An arginine on a strand of the target, a conserved protein from Tepidicaulis, meets the starting nanobody in three ways: through its charge, its backbone and the packing of its side chain. Beside that strand lies a helix rich in basic residues.

Target sequence: MDVPLHPLTIQLHDYWREKAAGRAMPDRTDIDPIEIPRLLPNILLVNSLTAEGDFRVRLFGSELAYLTGEERTGTGRTEIGRNRPPELAQKSQERWKVVITRLVAAQAPLFLRTRMDYHADNHRVLHIAALPLSAGTPGRMEQAIGLMATEA

Starting nanobody: QVQLQESGGGLVQAGGSLRLSCAASGGTLSDYEVAWFRQAPGKAREFAAGINDDGSSTDYEDSVKGRFTISRDNAKNTMYLQMNSLKPEDTAVYYCAATDLLPGGVVDSPDAYLYWGKGTQVTVSS

In silico complex, binder last:
Amino acid sequence: MDVPLHPLTIQLHDYWREKAAGRAMPDRTDIDPIEIPRLLPNILLVNSLTAEGDFRVRLFGSELAYLTGEERTGTGRTEIGRNRPPELAQKSQERWKVVITRLVAAQAPLFLRTRMDYHADNHRVLHIAALPLSAGTPGRMEQAIGLMATEA
Amino acid sequence: QVQLQESGGGLVQAGGSLRLSCAASGGTLSDYEVAWFRQAPGKAREFAAGINDDGSSTDYEDSVKGRFTISRDNAKNTMYLQMNSLKPEDTAVYYCAATDLLPGGVVDSPDAYLYWGKGTQVTVSS
């Protein structure tokens, strides 16, 4: 989908566009957590992006840690879910590979929805936003800010 | 984890028709966007047709529009590709693919699909 459909993904997208100020994407230094405190529990920040879909988590909100059952700050894609059954870990790692690969190829906002696999309730829908950030080179995606939120 | 199995491939004369099936097991197909990709000898795997999770949106590669029809029967947990007016250039291995990372519309990139069948050969002779 090319537009956000969850209140929190809409708010992050609006903030991101404001900070872009007509550029293709904002720089990482344009993003100030103090300006979006109500979103932070649902925010992740990733860097070290590759065309092969690898990345490293630099910030991982408390609501995301609750939803996934693990704290991911400081982890790379292939380390996600290592305290979980291998099948669930691999599924999460492949899902993030897809998200990051598409984001790197598009160089533009990406909005998705999926059903959660982390809890017994497989009918909850998770909304995902992934938004590109530059890091010192205008127009070149180097990092990404994302948000994940369940439907109310 | 969903598993996909293609069937219905084979040898057909130019101008003929085939119907491919993709049966899903280990998952409920209505949770997935599903697509057919094809790979001709010596070429990259290419999007042919896709259909979103509830069937409300379909998309086709330009060379197959009007000849191919993708459909799904969620009650049978199966997706289909009806291929009419087949041409020798349609010769390829056809792959069924699925993703539960649901975009707003059908995505034509193989990188968007998490689960893949083993493929079925379609050969169109002149």
């Amino acid at each position: 989908m090319d537009v956000p459909l969850h209140p929190l993904t809409i708010q992050l997208h609006d903030y991101w566009r404001e900070k872009a100020a007509g550029r293709a994407m904002p720089d990482r230094t344009d993003i100030d957590p103090i300006e979006i405190p109500r979103l932070l529990p649902n925010i992740l920040l990733v860097n070290s992006l590759t065309a092969e879909g690898d990345f490293r988590v630099r910030l991982f909100g408390s609501e995301l840690a609750y939803l996934t059952g693990e704290e991911r700050t400081g982890t790379g894609r292939t380390e996600i879910g290592r305290n979980r059954p291998p099948e669930l870990a691999q599924k999460s790692q492949e899902r993030w590979k897809v998200v990051i690969t598409r984001l790197v190829a598009a160089q533009a906002p990406l909005f998705l929805r999926t059903r959660m696999d982390y809890h017994a309730d497989n009918h909850r829908v998770l909304h995902i936003a992934a938004l590109p950030l530059s890091a010192g080179t205008p127009g070149r995606m180097e990092q990404a800010i994302g948000l994940m939120a369940t439907e109310a | 984890q969903v598993q996909l199995q293609e069937s219905g491939g084979g040898l057909v004369q130019a101008g003929g028709s085939l119907r491919l099936s993709c049966a899903a097991s280990g998952g409920t197909l209505s949770d997935y966007e599903v697509a057919w990709f094809r790979q001709a000898p010596g070429k990259a795997r290419e999007f042919a047709a896709g259909i979103n999770d509830d069937g409300s949106s379909t998309d086709y590669e330009d060379s197959v529009k009007g000849r191919f029809t993708i459909s799904r029967d969620n009650a049978k947990n199966t997706m289909y590709l009806q291929m009419n007016s087949l041409k020798p250039e349609d010769t390829a291995v056809y792959y069924c693919a699925a993703t539960d990372l649901l975009p707003g519309g059908v995505v034509d990139s193989p990188d968007a699909y998490l689960y893949w069948g083993k493929g079925t050969q379609v050969t169109v002779s002149s």

Numbering is sequential along each chain, not by an antibody scheme. The arginine is target R113, which pairs with binder D53 in CDR2, while target R115 pairs with binder D31 in CDR1. CDR3 supplies the remaining contacts, spanning strand and helix.

Every structure and outcome here is a computed view of the interface, not a laboratory measurement. Each trial edits the binder and is compared with the baseline, the best design so far.

Trial 1. What is the expected binding outcome of the CDR3 edits D100S, G104F and L114M?

Prediction: Probably greatly diminished binding. In the baseline, D100 forms salt bridges with target K91 and R95, L114 rests against target E94, R95 and V98, and G104 makes no lasting contact. The variant cannot be placed reliably on the target. Losing the acid at 100 is a plausible cause, but the three edits cannot be separated.

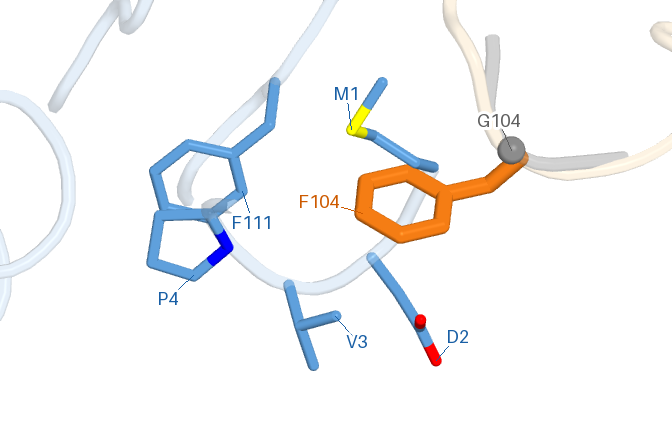
G104F overlaid on the baseline pose near target M1, D2 and F111, with the old side chain gray, the new one orange and target residues blue. Each close-up shows one of several predicted models, with close polar atoms joined by dashes; the text follows the consensus of the predictions, so the two can differ.

Trial 2. How do D31A in CDR1 and L102I and A112P in CDR3 affect the favorability of binding?

Prediction: It goes down sharply. Before the edits, D31 pairs with target R115, L102 holds target R113 by packing and a backbone hydrogen bond, and A112 touches target R102. Afterwards, no dependable pose emerges. Alanine removes a charge, while isoleucine and proline restrict the backbone, so any of them could contribute.

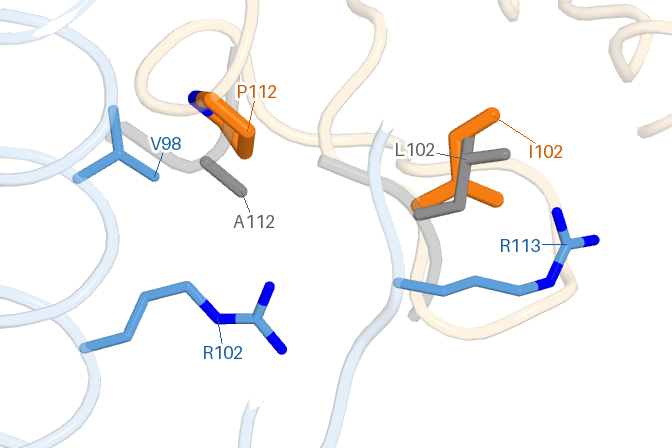
L102I and A112P with target V98, R102 and R113.

Trial 3. True or false: relative to the baseline, P103L in CDR3 would favor binding.

Prediction: True. Proline only grazes target F111 and L112. Leucine packs against target R102, L110 and L112 and forms a backbone hydrogen bond with target M1, probably helped by its longer reach and freer backbone.

Elsewhere, binder L114 and Y115 gain contacts with target K91, and Y115 hydrogen-bonds to target R95. Some contacts go, including the salt bridge from binder D100 to target K91. P103L joins the baseline.

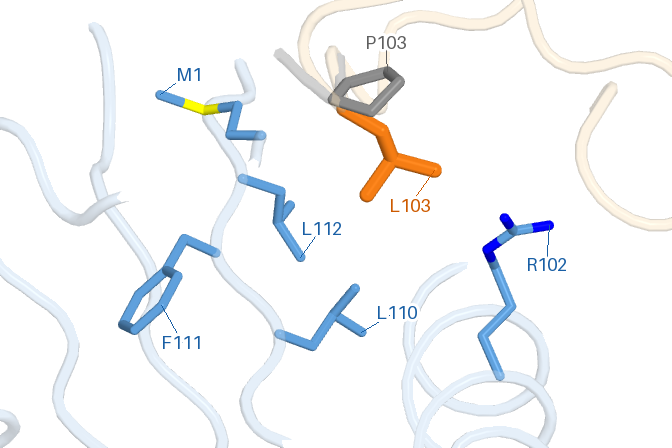
P103L with target M1, R102, L110 and L112.

Trial 4. Is the CDR1 variant D31E predicted to bind more strongly?

Prediction: No, it appears to bind more weakly. Either acid lies against target R115 and forms a salt bridge with it. However, binder L114 and Y115 lose their contacts with target K91, and Y115 its hydrogen bond to target R95. The longer side chain may preserve its own pairing by nudging the binder away from the helix.

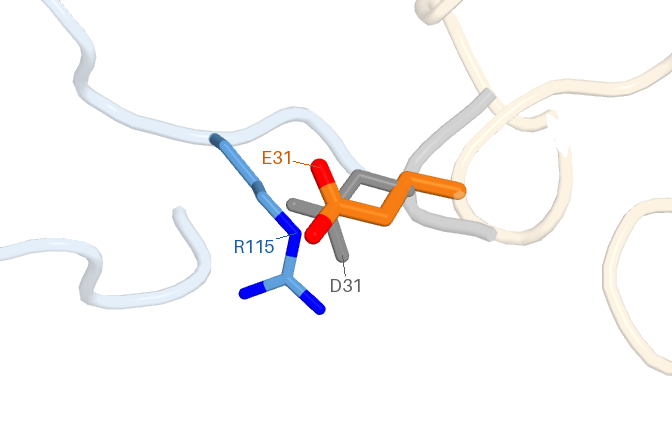
D31E beside target R115.

Trial 5. Is the CDR3 variant S109D better, worse or the same as the baseline for binding?

Prediction: Much worse. Serine makes only glancing contact with target R102, and with aspartate the binder has no convincing placement. An acid near an arginine looks attractive on paper, and the contacts do not explain the result.

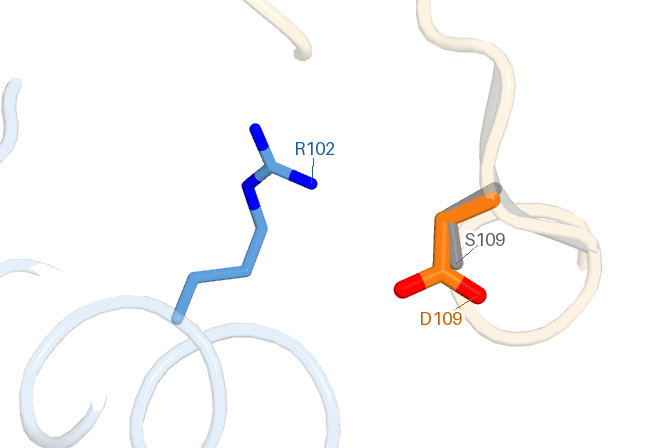
S109D overlaid on the baseline pose near target R102.

Trial 6. Is binding lower or higher after L102F in CDR3?

Prediction: Far lower. Like leucine, phenylalanine packs against target R113 and keeps the backbone hydrogen bond to it. Binder D100 regains its salt bridge to target K91, but L103 leaves target L110, and L114 and Y115 lose their hydrogen bonds to the target helix. The bulkier ring may change how the whole loop sits.

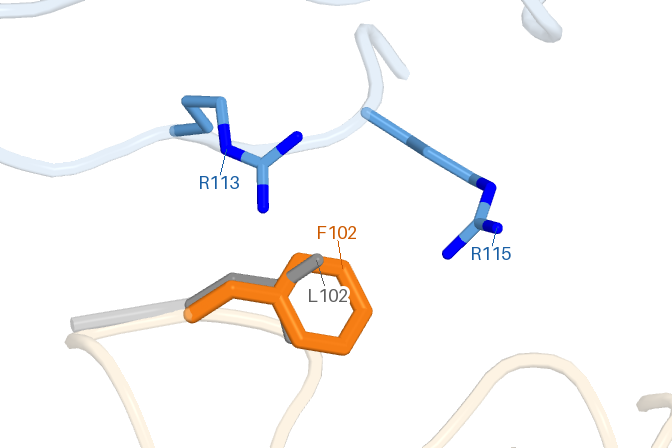
L102F with target R113 and R115.

Trial 7. What is the expected binding outcome of A112I in CDR3?

Prediction: Probably improved binding. Alanine scarcely reaches target V98, whereas isoleucine leans on target R102. Binder D111 also gains a salt bridge to that arginine, although L103 loses its packing with target L110. An arginine's hydrocarbon stem offers a nonpolar surface, which the larger side chain probably exploits. A112I is carried forward with P103L.

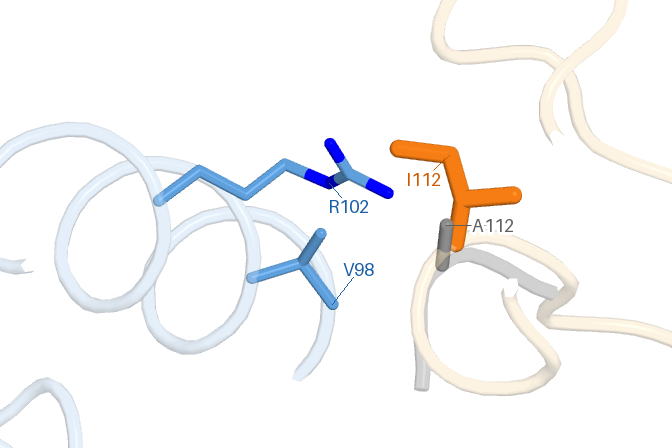
A112I with target V98 and R102.

Trial 8. How do D31E in CDR1 and L103F and S109D in CDR3 affect the favorability of binding?

Prediction: It is essentially unaffected. E31 keeps the pairing with target R115, and D109, like serine, only brushes target R102. F103 gives up the backbone bond to target M1 but extends its packing from target L112 to R102 and L110.

Binder I112 gains contact with target V98, while D111 loses its salt bridge and L114 its packing against target E94 and R95. Gains and losses may cancel. Two edits that hurt alone on the previous baseline are tolerated in this combination, but the baseline stays as it is.

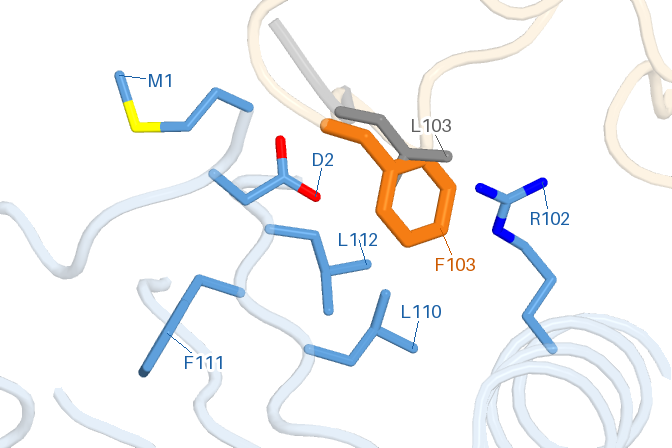
L103F with target M1, R102, L110 and L112.

Trial 9. True or false: D31V in CDR1, with L103Q and Y115I in CDR3, would favor binding.

Prediction: False; they would strongly disfavor it. In the baseline, D31 pairs with target R115, L103 contacts target M1 and L112, and Y115 engages target K91 and R95. The variant finds no reliable pose. It loses a charge, a nonpolar side chain and an aromatic ring at once, so no single edit can be blamed.

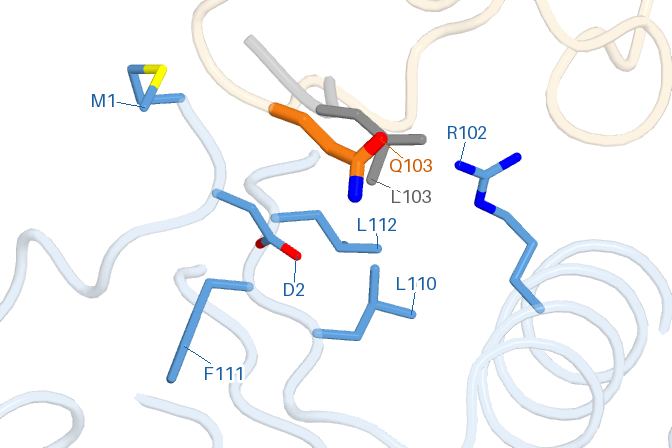
L103Q with target M1, R102, L110 and L112.

Trial 10. Is the CDR3 variant V106I predicted to bind more strongly?

Prediction: No, it appears to bind more weakly. Neither valine nor isoleucine makes sustained contact with the target, so the contacts offer no explanation. An effect on the loop's own shape is possible.

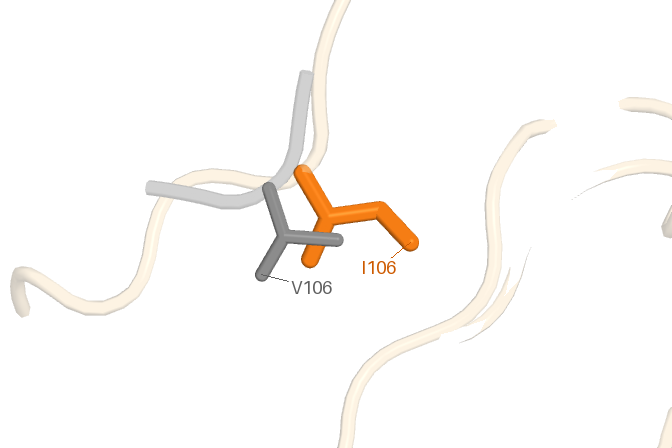
V106I, with no target residue near enough to be drawn.

Trial 11. Is the variant with L103F, S109D and Y115W, all in CDR3, better, worse or the same for binding?

Prediction: Better. F103 again trades the bond to target M1 for packing across target R102, L110 and L112, and D109 remains at the fringe of target R102. W115 lies against target K91 as tyrosine does, but lacks its hydrogen bond to target R95. Contacts elsewhere change as in trial 8.

This variant differs from that one only in keeping D31 and carrying W115. The shorter acid, the broader ring or both could account for the advantage. All three edits enter the baseline.

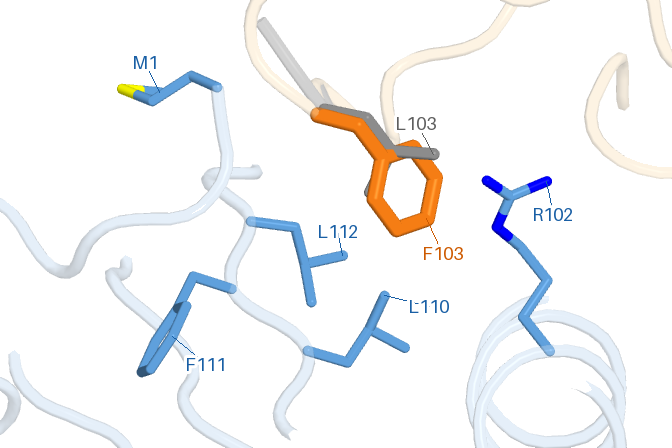
L103F among target M1, R102, L110, F111 and L112.

Trial 12. Is binding lower or higher after L114Q in CDR3?

Prediction: Much lower. The backbone of L114 hydrogen-bonds to target K91, while glutamine loses that bond and only skims target R95. Since both residues have the same backbone atoms, the nonpolar side chain probably helps hold this part of the loop in position.

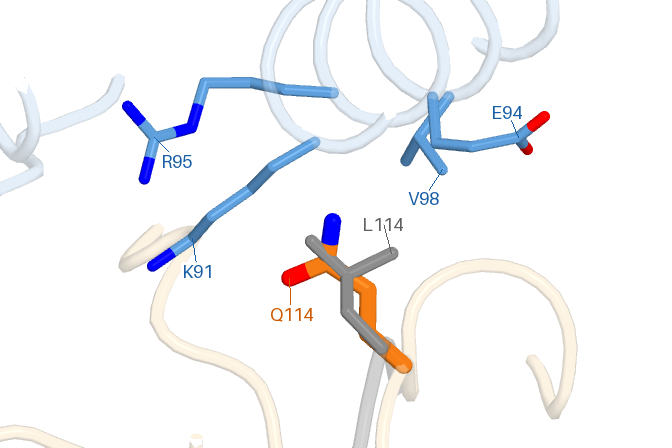
L114Q with target K91, E94, R95 and V98.

Trial 13. What is the expected binding outcome of L101M in CDR3?

Prediction: Probably diminished binding. Both side chains nestle among target R95, V98 and L112, between helix and strand. The unchanged partners do not explain the drop, though branched leucine may fit more snugly than flexible methionine.

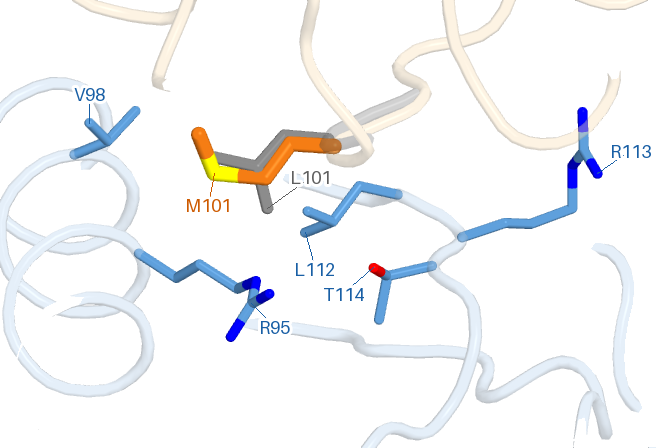
L101M with target R95, V98, L112 and T114.

Trial 14. How does D100K in CDR3 affect the favorability of binding?

Prediction: It falls steeply. Aspartate forms a salt bridge with target R95 and a backbone hydrogen bond with target T114. With lysine, no trustworthy pose is found. Reversing the charge probably turns attraction into repulsion on this basic surface, consistent with trial 1, which also removes the acid.

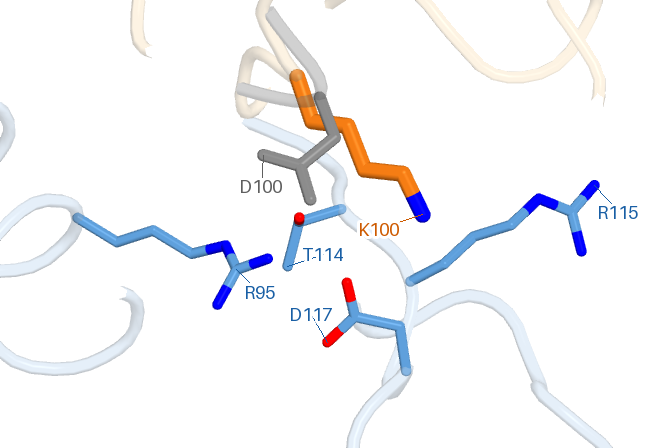
D100K overlaid on the baseline pose near target R95, T114, R115 and D117.

Trial 15. True or false: relative to the baseline, F103I in CDR3 would favor binding.

Prediction: False; it would greatly disfavor binding. Isoleucine keeps the packing against target R102 and L110 but loses target L112. The backbone bond to target M1 returns and binder D109 gains a salt bridge to target R102, yet these do not compensate. Leucine and phenylalanine both pack against target L112, while proline and isoleucine do not, which suggests that reaching it matters.

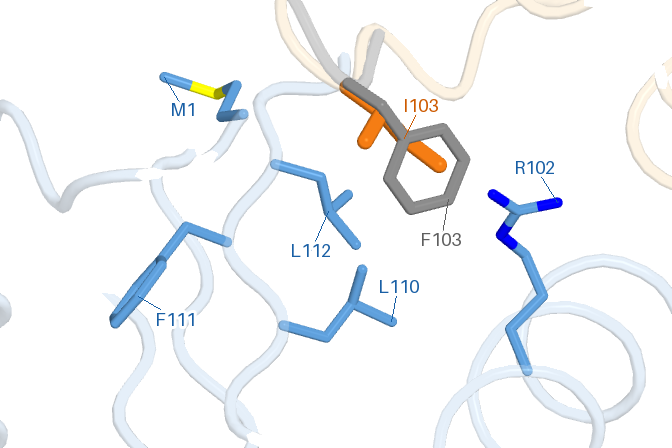
F103I with target M1, R102, L110 and L112.

Trial 16. Is the CDR3 variant V107L predicted to bind more strongly?

Prediction: No, it appears to bind far more weakly. Valine lightly touches target R102, and leucine has no stable target contact. The binder shifts, with I112 leaving target V98 and L114 losing its hydrogen bond to target K91. Valine may support the loop's shape in a way that the larger leucine cannot.

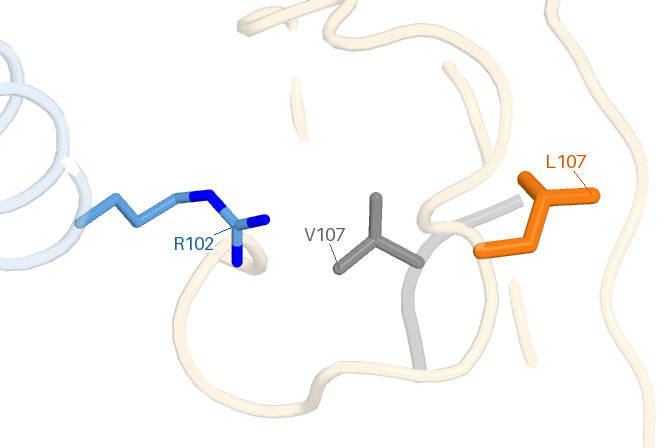
V107L near target R102.

The best design is that of trial 11, which carries P103F, S109D, A112I and Y115W relative to the start. It is predicted to bind far better than the starting nanobody, and its interface is modelled with confidence.

Final sequence: QVQLQESGGGLVQAGGSLRLSCAASGGTLSDYEVAWFRQAPGKAREFAAGINDDGSSTDYEDSVKGRFTISRDNAKNTMYLQMNSLKPEDTAVYYCAATDLLFGGVVDDPDIYLWWGKGTQVTVSS

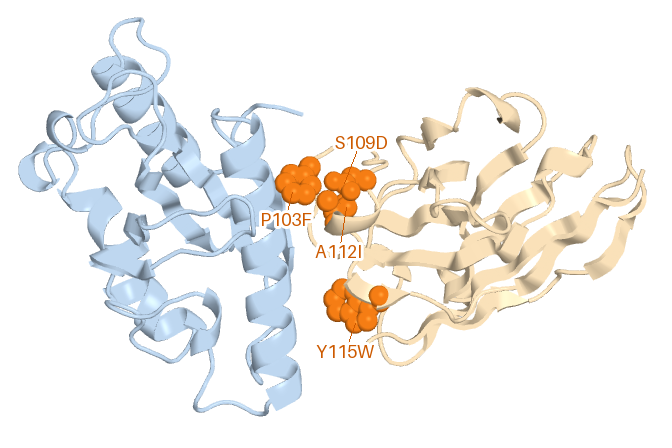
The whole final complex, with the target pale blue, the binder pale orange and side chains that differ from the start as orange spheres.

The predictions favor a binder that meets this target's arginines with well-placed acids: D31 for target R115, D53 for target R113 and D100 for target R95. Aspartate is preferred to glutamate at 31, while 53 is untested. Along the target strand, they favor backbone hydrogen bonds from binder D100 and L102 to target T114 and R113.

They also favor nonpolar side chains of particular shapes. These are leucine at binder 101, 102 and 114, phenylalanine or leucine at 103 to reach target L112, and isoleucine at 112 against target V98 and R102. An aromatic ring at binder 115 covers target K91, which framework Q1 of the binder also touches. Binder D109 is tolerated in the final combination, with no evidence that it helps by itself.

The changes to avoid in the binder, as modelled, are a positive charge at 100, phenylalanine at 102, isoleucine at 103 and polar glutamine at 114. Even slightly enlarging V106 or V107 is disfavored, although these residues have little or no contact with the target.